# Substitutions in a minibinder against D-alanine–poly(phosphoribitol) ligase subunit 2

The starting design is a 93-residue minibinder that lays helices 3 and 4 against its target, D-alanine–poly(phosphoribitol) ligase subunit 2.

Target: MEGIEKTVHAYILDEFLPGEDPAELTDQTPLITGGILDSITTLKLVTFLEDHYNITVEAHEAGVDHLDSIRQIADLVAEKTRAA

Starting design: SPPATEEELAELALRTERAEDDPREELRLVGLFFERAGERYPQYAAEGEVYGKRFDAAEDEEAERRDAALFRHLVEQDEELGDFYLDLVDAAR

A model of the two together, with the target as the first chain:
Amino acid sequence: MEGIEKTVHAYILDEFLPGEDPAELTDQTPLITGGILDSITTLKLVTFLEDHYNITVEAHEAGVDHLDSIRQIADLVAEKTRAA
Amino acid sequence: SPPATEEELAELALRTERAEDDPREELRLVGLFFERAGERYPQYAAEGEVYGKRFDAAEDEEAERRDAALFRHLVEQDEELGDFYLDLVDAAR
């Protein structure tokens, strides 16, 4: 769980928030509802998670119910890797 | 070749919407739509590249179906993209 949050935090910061203060992005920062993720950046994130963790994210999971915070993303990844 | 007109984009959007029963064709049309939209509206140029890269990686029919469903989900979730795409579909009808 902690390792997943750190990995996702680094990815989002490096890919979508270049030059931003890392402390401004917390594990509860709203990603979609906060305007950090749009359709394209969400697709990039989903692709990253699938490739990095060797999981499949279903279409209905690519939204606010699962991807609106780093904590939610980590929970989804953990669930998917246990079910594998 | 000249940038796509609004009418041409609307026709592509409608074709894409009508291809829902053929995931491979739908994904091809999504890529084409955003490529042509990006020529006219630079903010959509990145969509063509991102969708194209992902759809080229689809290994089988099930992956194509998941990617098509993902596109439809993202259009519904992203209000700005959804308004752009669905307004074009409606304009072509």

On binder helix 3, E47, V50 and Y51 together cover the target's hydrophobic I40 and L43, while R54 bonds to target T47 and E50. On helix 4, R66 rests against target T56, L70 against L43 and A59, H73 against A59, H60 and A62, and L74 against S39 and T42. Binder D78, in the following loop, hydrogen-bonds to target S39.

All structures and binding effects described here are predicted, not measured. Each trial modifies the parent, meaning the best design so far, and substitutions always refer to the binder.

## Trial 1

Problem. What does R66Y, on helix 4, do?

Solution. It brings a large predicted loss. Arginine lies against target T56, whereas tyrosine meets V57 and E58 and hydrogen-bonds to the V57 backbone. Binder V50 also loses target K44, and Y51 loses I40, so the ring may shift how the binder sits.

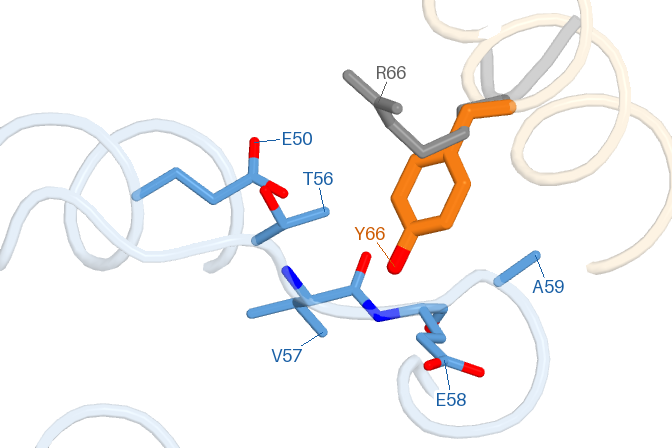
R66Y near target T56, V57 and E58, with the old side chain gray, the new one orange and target residues blue. Each close-up shows one of several predicted models, with close polar atoms joined by dashes; the text counts only contacts that most of the models share.

## Trial 2

Problem. How does Q77N, on helix 4, fare?

Solution. A gain is predicted, and N77 joins the parent. The shorter amide gives up target I32 and finds no steady partner. The benefit may be indirect: although binder V50 and Y51 leave target I40, A46 now meets it, and binder E47 and L81 pick up target S39.

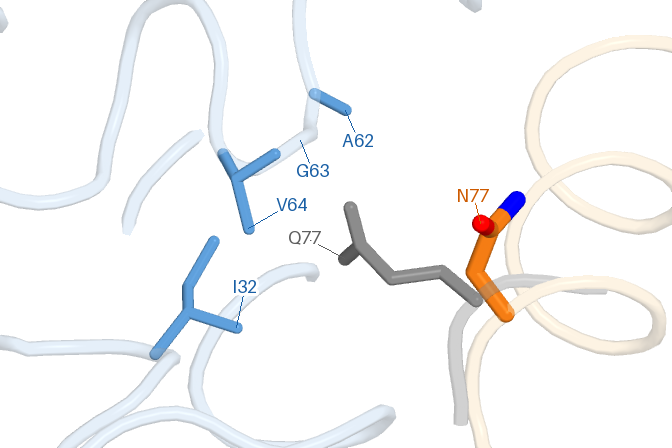
Q77N with target I32, A62, G63 and V64.

## Trial 3

Problem. What follows from E47W and R54K together on helix 3?

Solution. The predicted loss is large. Tryptophan spreads over target S39, I40 and L43 but lacks glutamate's hydrogen bond to S39. Lysine keeps arginine's charge without its bonds to target T47 and E50. Either substitution could be responsible.

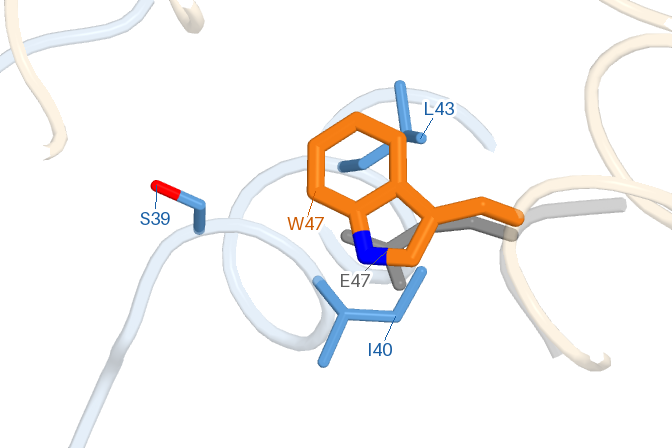
E47W with target S39, I40 and L43.

## Trial 4

Problem. What is the effect of E6D, on helix 1?

Solution. Predicted binding is about level, and the parent stays. Neither acid has a lasting contact with the target, which probably explains the indifference.

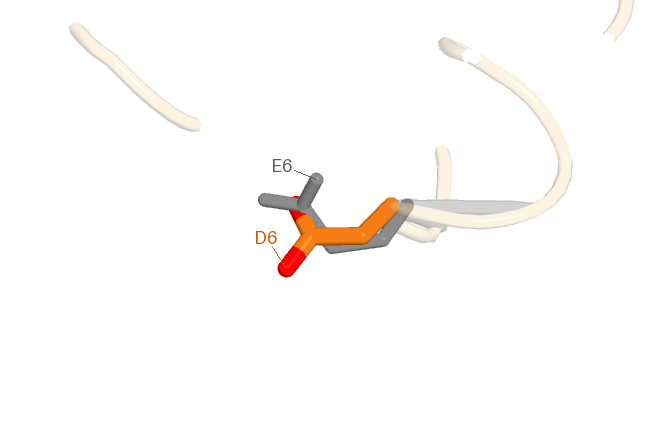
E6D, with no target residue near enough to draw.

## Trial 5

Problem. How does E47H, on helix 3, compare with the parent?

Solution. It yields a predicted gain and is carried forward. Histidine, like glutamate, hydrogen-bonds to target S39 and touches I40. Binder D78 also ceases to sit close to the like-charged target D38. Less repulsion near this acidic spot is a plausible reason.

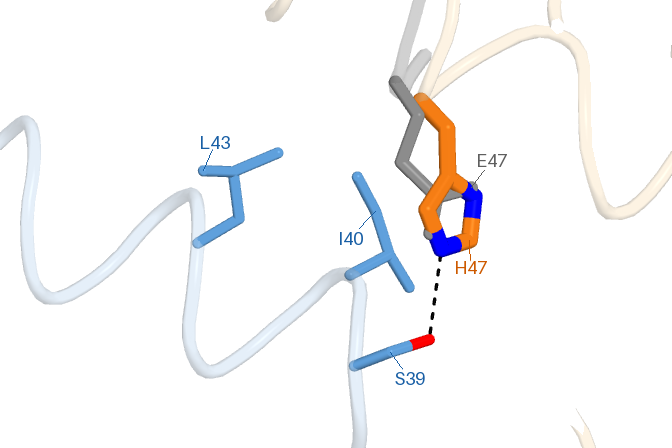
E47H with target S39, I40 and L43.

## Trial 6

Problem. What happens with L70F, on helix 4?

Solution. A large loss is predicted. Leucine touches target L43, and phenylalanine adds V46, V57, E58, A59 and A62. Yet binder L74 loses target T42, and L81 loses S39. The bulkier ring may win its contacts by displacing other parts of the interface.

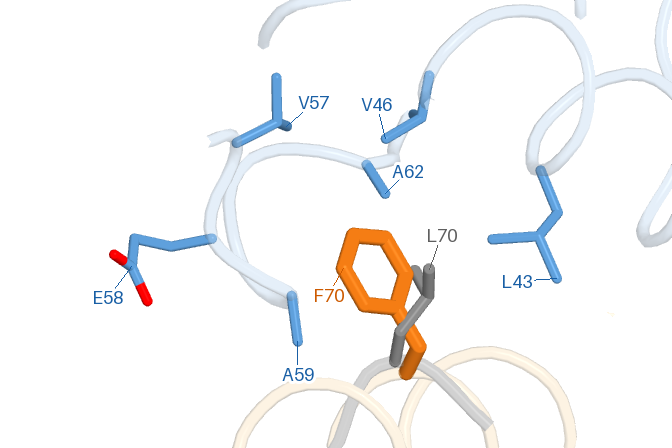
L70F with target L43, V46, V57, E58, A59 and A62.

## Trial 7

Problem. What comes of pairing R66K on helix 4 with L81E on helix 5?

Solution. The pair causes a large predicted loss. Lysine trades target T56 for a salt bridge with E50 and a hydrogen bond to the V57 backbone. Glutamate only grazes target S39, where leucine rests in the parent, and binder H47 loses its bond to that serine. A charge near S39 may be costly, but the substitutions are not separated here.

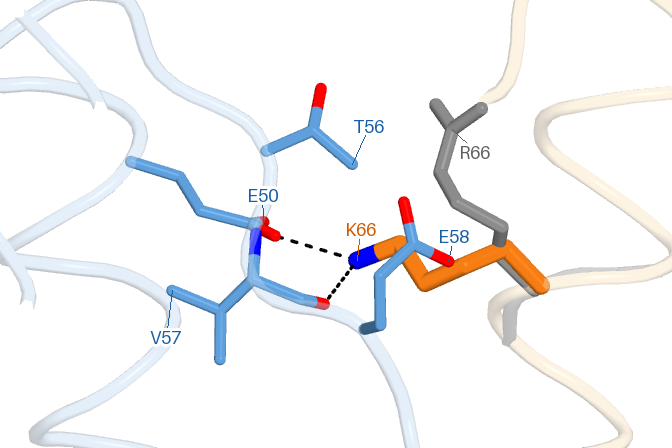
R66K with target E50, T56, V57 and E58.

## Trial 8

Problem. How do A46W and V50Q, both on helix 3, perform?

Solution. Together they give a large predicted loss. Position 46 moves from target I40 to L43 and K44, while glutamine barely maintains valine's contact with L43. Binder H47 loses its bond to target S39, and L70 leaves L43. Added bulk, added polarity or both may unsettle this hydrophobic patch.

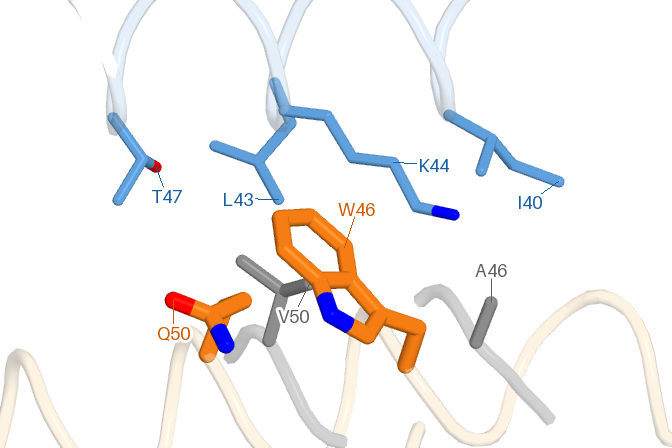
A46W and V50Q with target I40, L43, K44 and T47.

## Trial 9

Problem. What do A46E on helix 3 and D67S on helix 4 do together?

Solution. The result is a predicted gain, and both enter the parent. Glutamate keeps alanine's contact with target I40 and adds a salt bridge to K44. Binder K53 now pairs with target D51, V50 meets T47, and L70 reaches V46. Position 67 has no steady target contact before or after, so E46 seems the likelier contributor, though this trial cannot establish that.

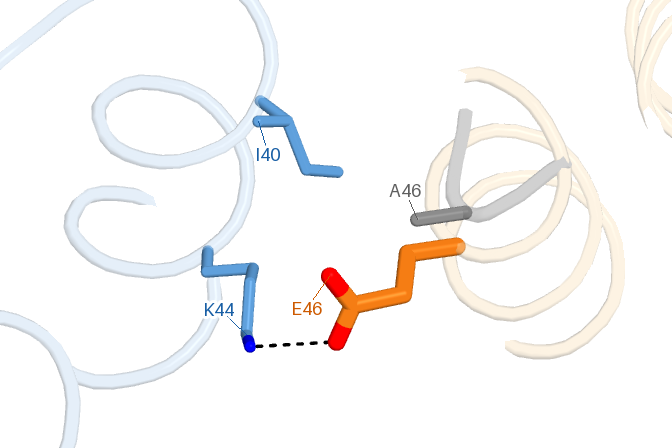
A46E with target I40 and K44.

## Trial 10

Problem. What is the outcome of H73Y, on helix 4?

Solution. The prediction hardly moves, so H73 stays. Histidine hydrogen-bonds to the backbone of target A59 and A62. Tyrosine drops those bonds but extends its packing to H60 and G63, perhaps an even trade.

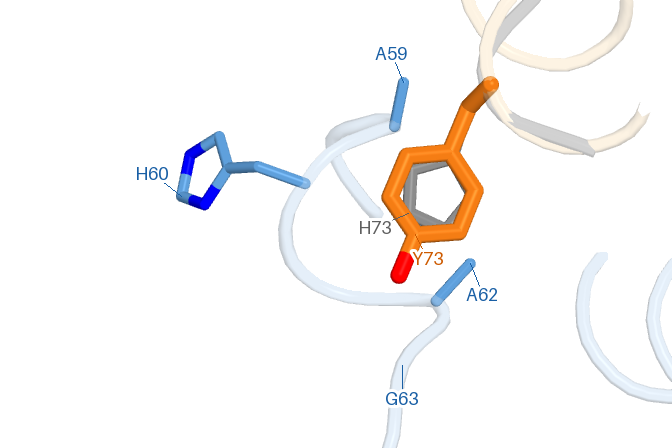
H73Y with target A59, H60, A62 and G63.

## Trial 11

Problem. How does H47Y, on helix 3, fare?

Solution. It produces a predicted loss. Tyrosine hydrogen-bonds to the backbone of target I40 instead of to S39, and reaches L43, which binder L70 leaves. The longer ring seems less suited to the site beside S39.

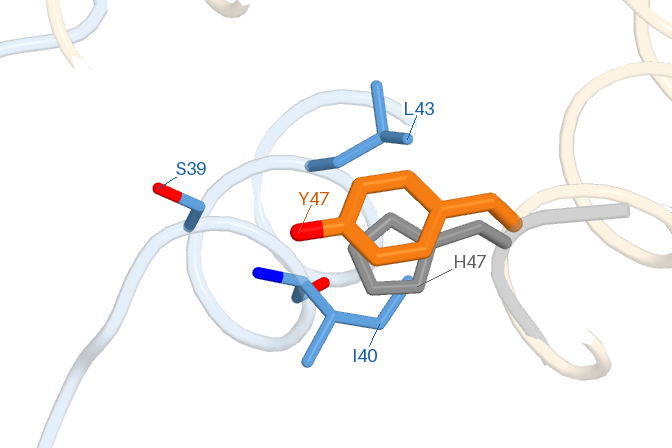
H47Y with target S39, I40 and L43.

## Trial 12

Problem. What does E46D, on helix 3, do?

Solution. Predicted binding is essentially unchanged, and E46 remains. Aspartate preserves both the contact with target I40 and the salt bridge to K44, suggesting that either acid is long enough.

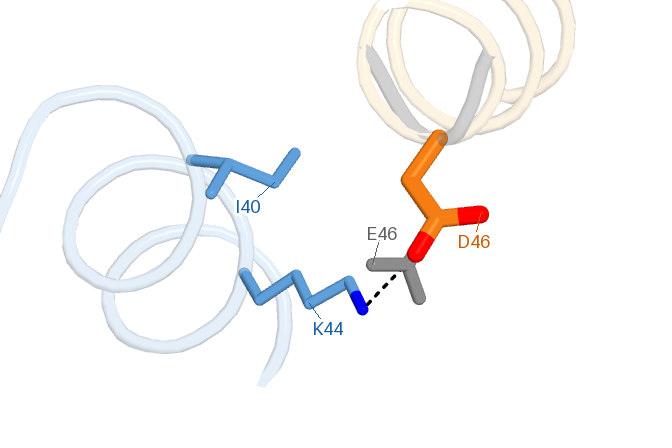
E46D with target I40 and K44.

## Trial 13

Problem. What follows from L81D, on helix 5?

Solution. A large predicted loss follows. Aspartate replaces leucine's packing against target S39 with a hydrogen bond, while binder H47 loses its own bond to S39 and E46 leaves target I40. The acid may compete with histidine, and removing water from its charge may cost more than the new bond repays.

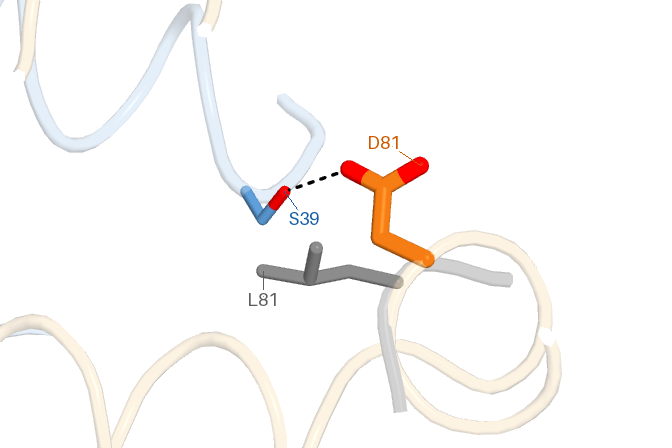
L81D with target S39.

## Trial 14

Problem. What happens with L81I at the same position?

Solution. A loss is predicted. Isoleucine still touches target S39, though binder V50 loses target T47 and L70 loses V46. Its branching near the backbone may suit the helix less well, but the contacts give no clear explanation.

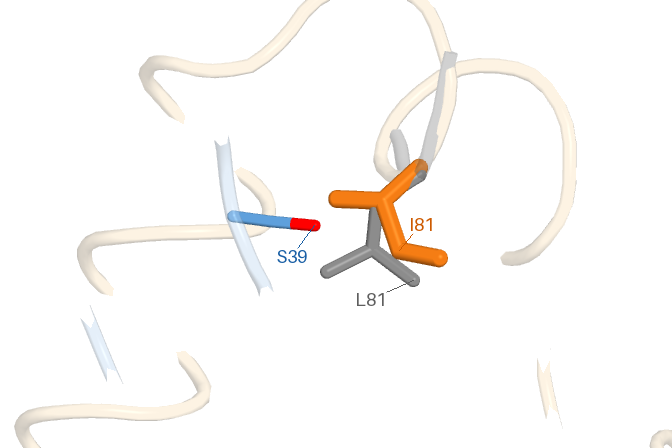
L81I with target S39.

## Trial 15

Problem. How do H47V on helix 3 and H73V on helix 4 compare with the parent?

Solution. They incur a large predicted loss. The valines still touch target I40 and A59, respectively, but their side chains cannot hydrogen-bond to S39 or to the backbone of A59 and A62. Lost reach and lost bonds probably matter, with each position's share unknown.

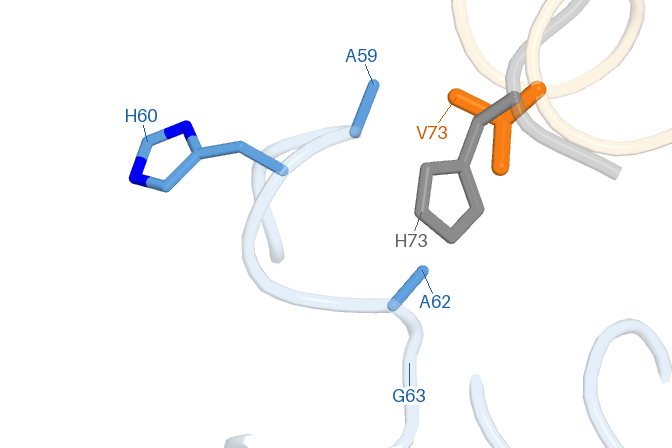
H73V with target A59, H60, A62 and G63.

## Trial 16

Problem. What is the effect of Y51W, on helix 3?

Solution. The prediction is roughly a tie, and Y51 stays. Either ring lies against target L43. Binder V50 loses target T47 and L70 loses L43 and V46, while binder H47 adds packing against S39. Those losses appear to be tolerable or offset.

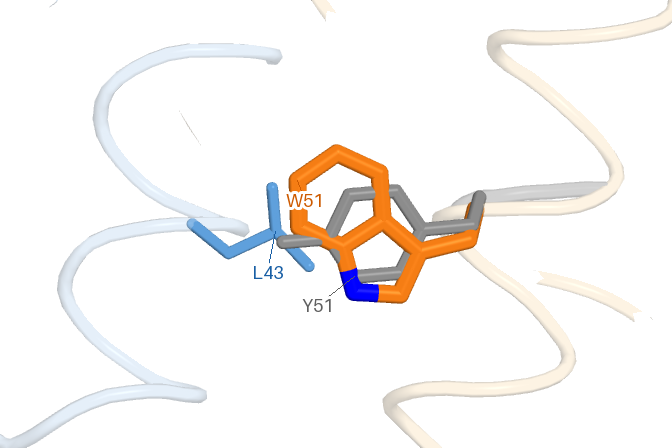
Y51W with target L43.

## Trial 17

Problem. What does R54A, on helix 3, do?

Solution. The predicted loss is large, and the variant cannot be placed on the target with confidence. Alanine cannot supply arginine's hydrogen bond to target T47 or its salt bridge with E50. These links probably anchor the helix, though the variant's contacts are unknown.

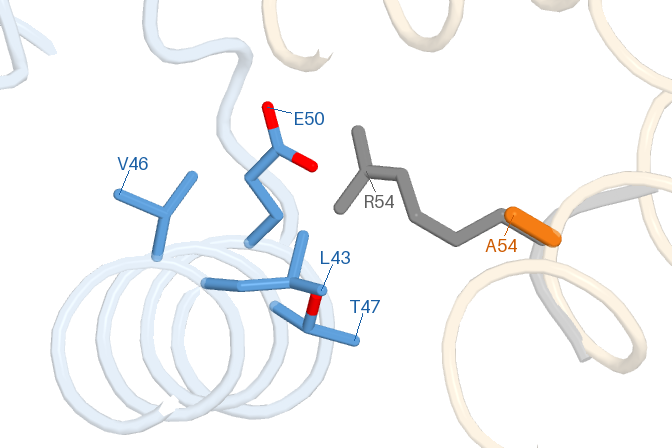
R54A laid onto the parent's pose, with target L43, V46, T47 and E50.

## The final design and what the target wants

The best design comes from trial 9 and carries A46E, E47H, D67S and Q77N. It shows a large predicted gain over the start, with a confidently modelled interface.

Final design: SPPATEEELAELALRTERAEDDPREELRLVGLFFERAGERYPQYAEHGEVYGKRFDAAEDEEAERRSAALFRHLVENDEELGDFYLDLVDAAR

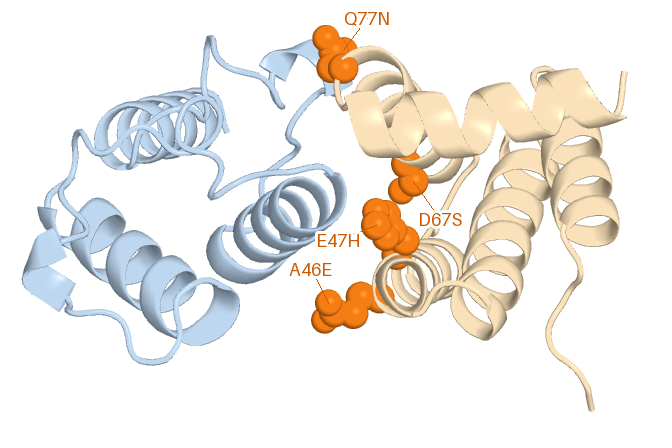
The final complex, with the target pale blue, the binder pale orange and side chains that differ from the start as orange spheres.

The predictions favor hydrophobic cover for target L43, supplied by binder V50, Y51, L70 and L74. Position 51 accepts tyrosine or tryptophan, while position 70 prefers leucine to phenylalanine.

Around this patch they favor complementary charges: binder R54 opposite target E50, K53 opposite D51, and probably either acid at binder position 46 opposite K44. Beside target S39, where binder D78 bonds to the backbone, they favor a hydrogen-bonding histidine at 47 and leucine at 81. On helix 4, they favor arginine at 66, histidine or tyrosine at 73, and asparagine over glutamine at 77.

The predictions argue against truncating R54, placing an acid or isoleucine at 81, or putting tyrosine at 47 or 66. Extra contacts alone are a poor guide, since a side chain that touches more of the target can still lower predicted binding.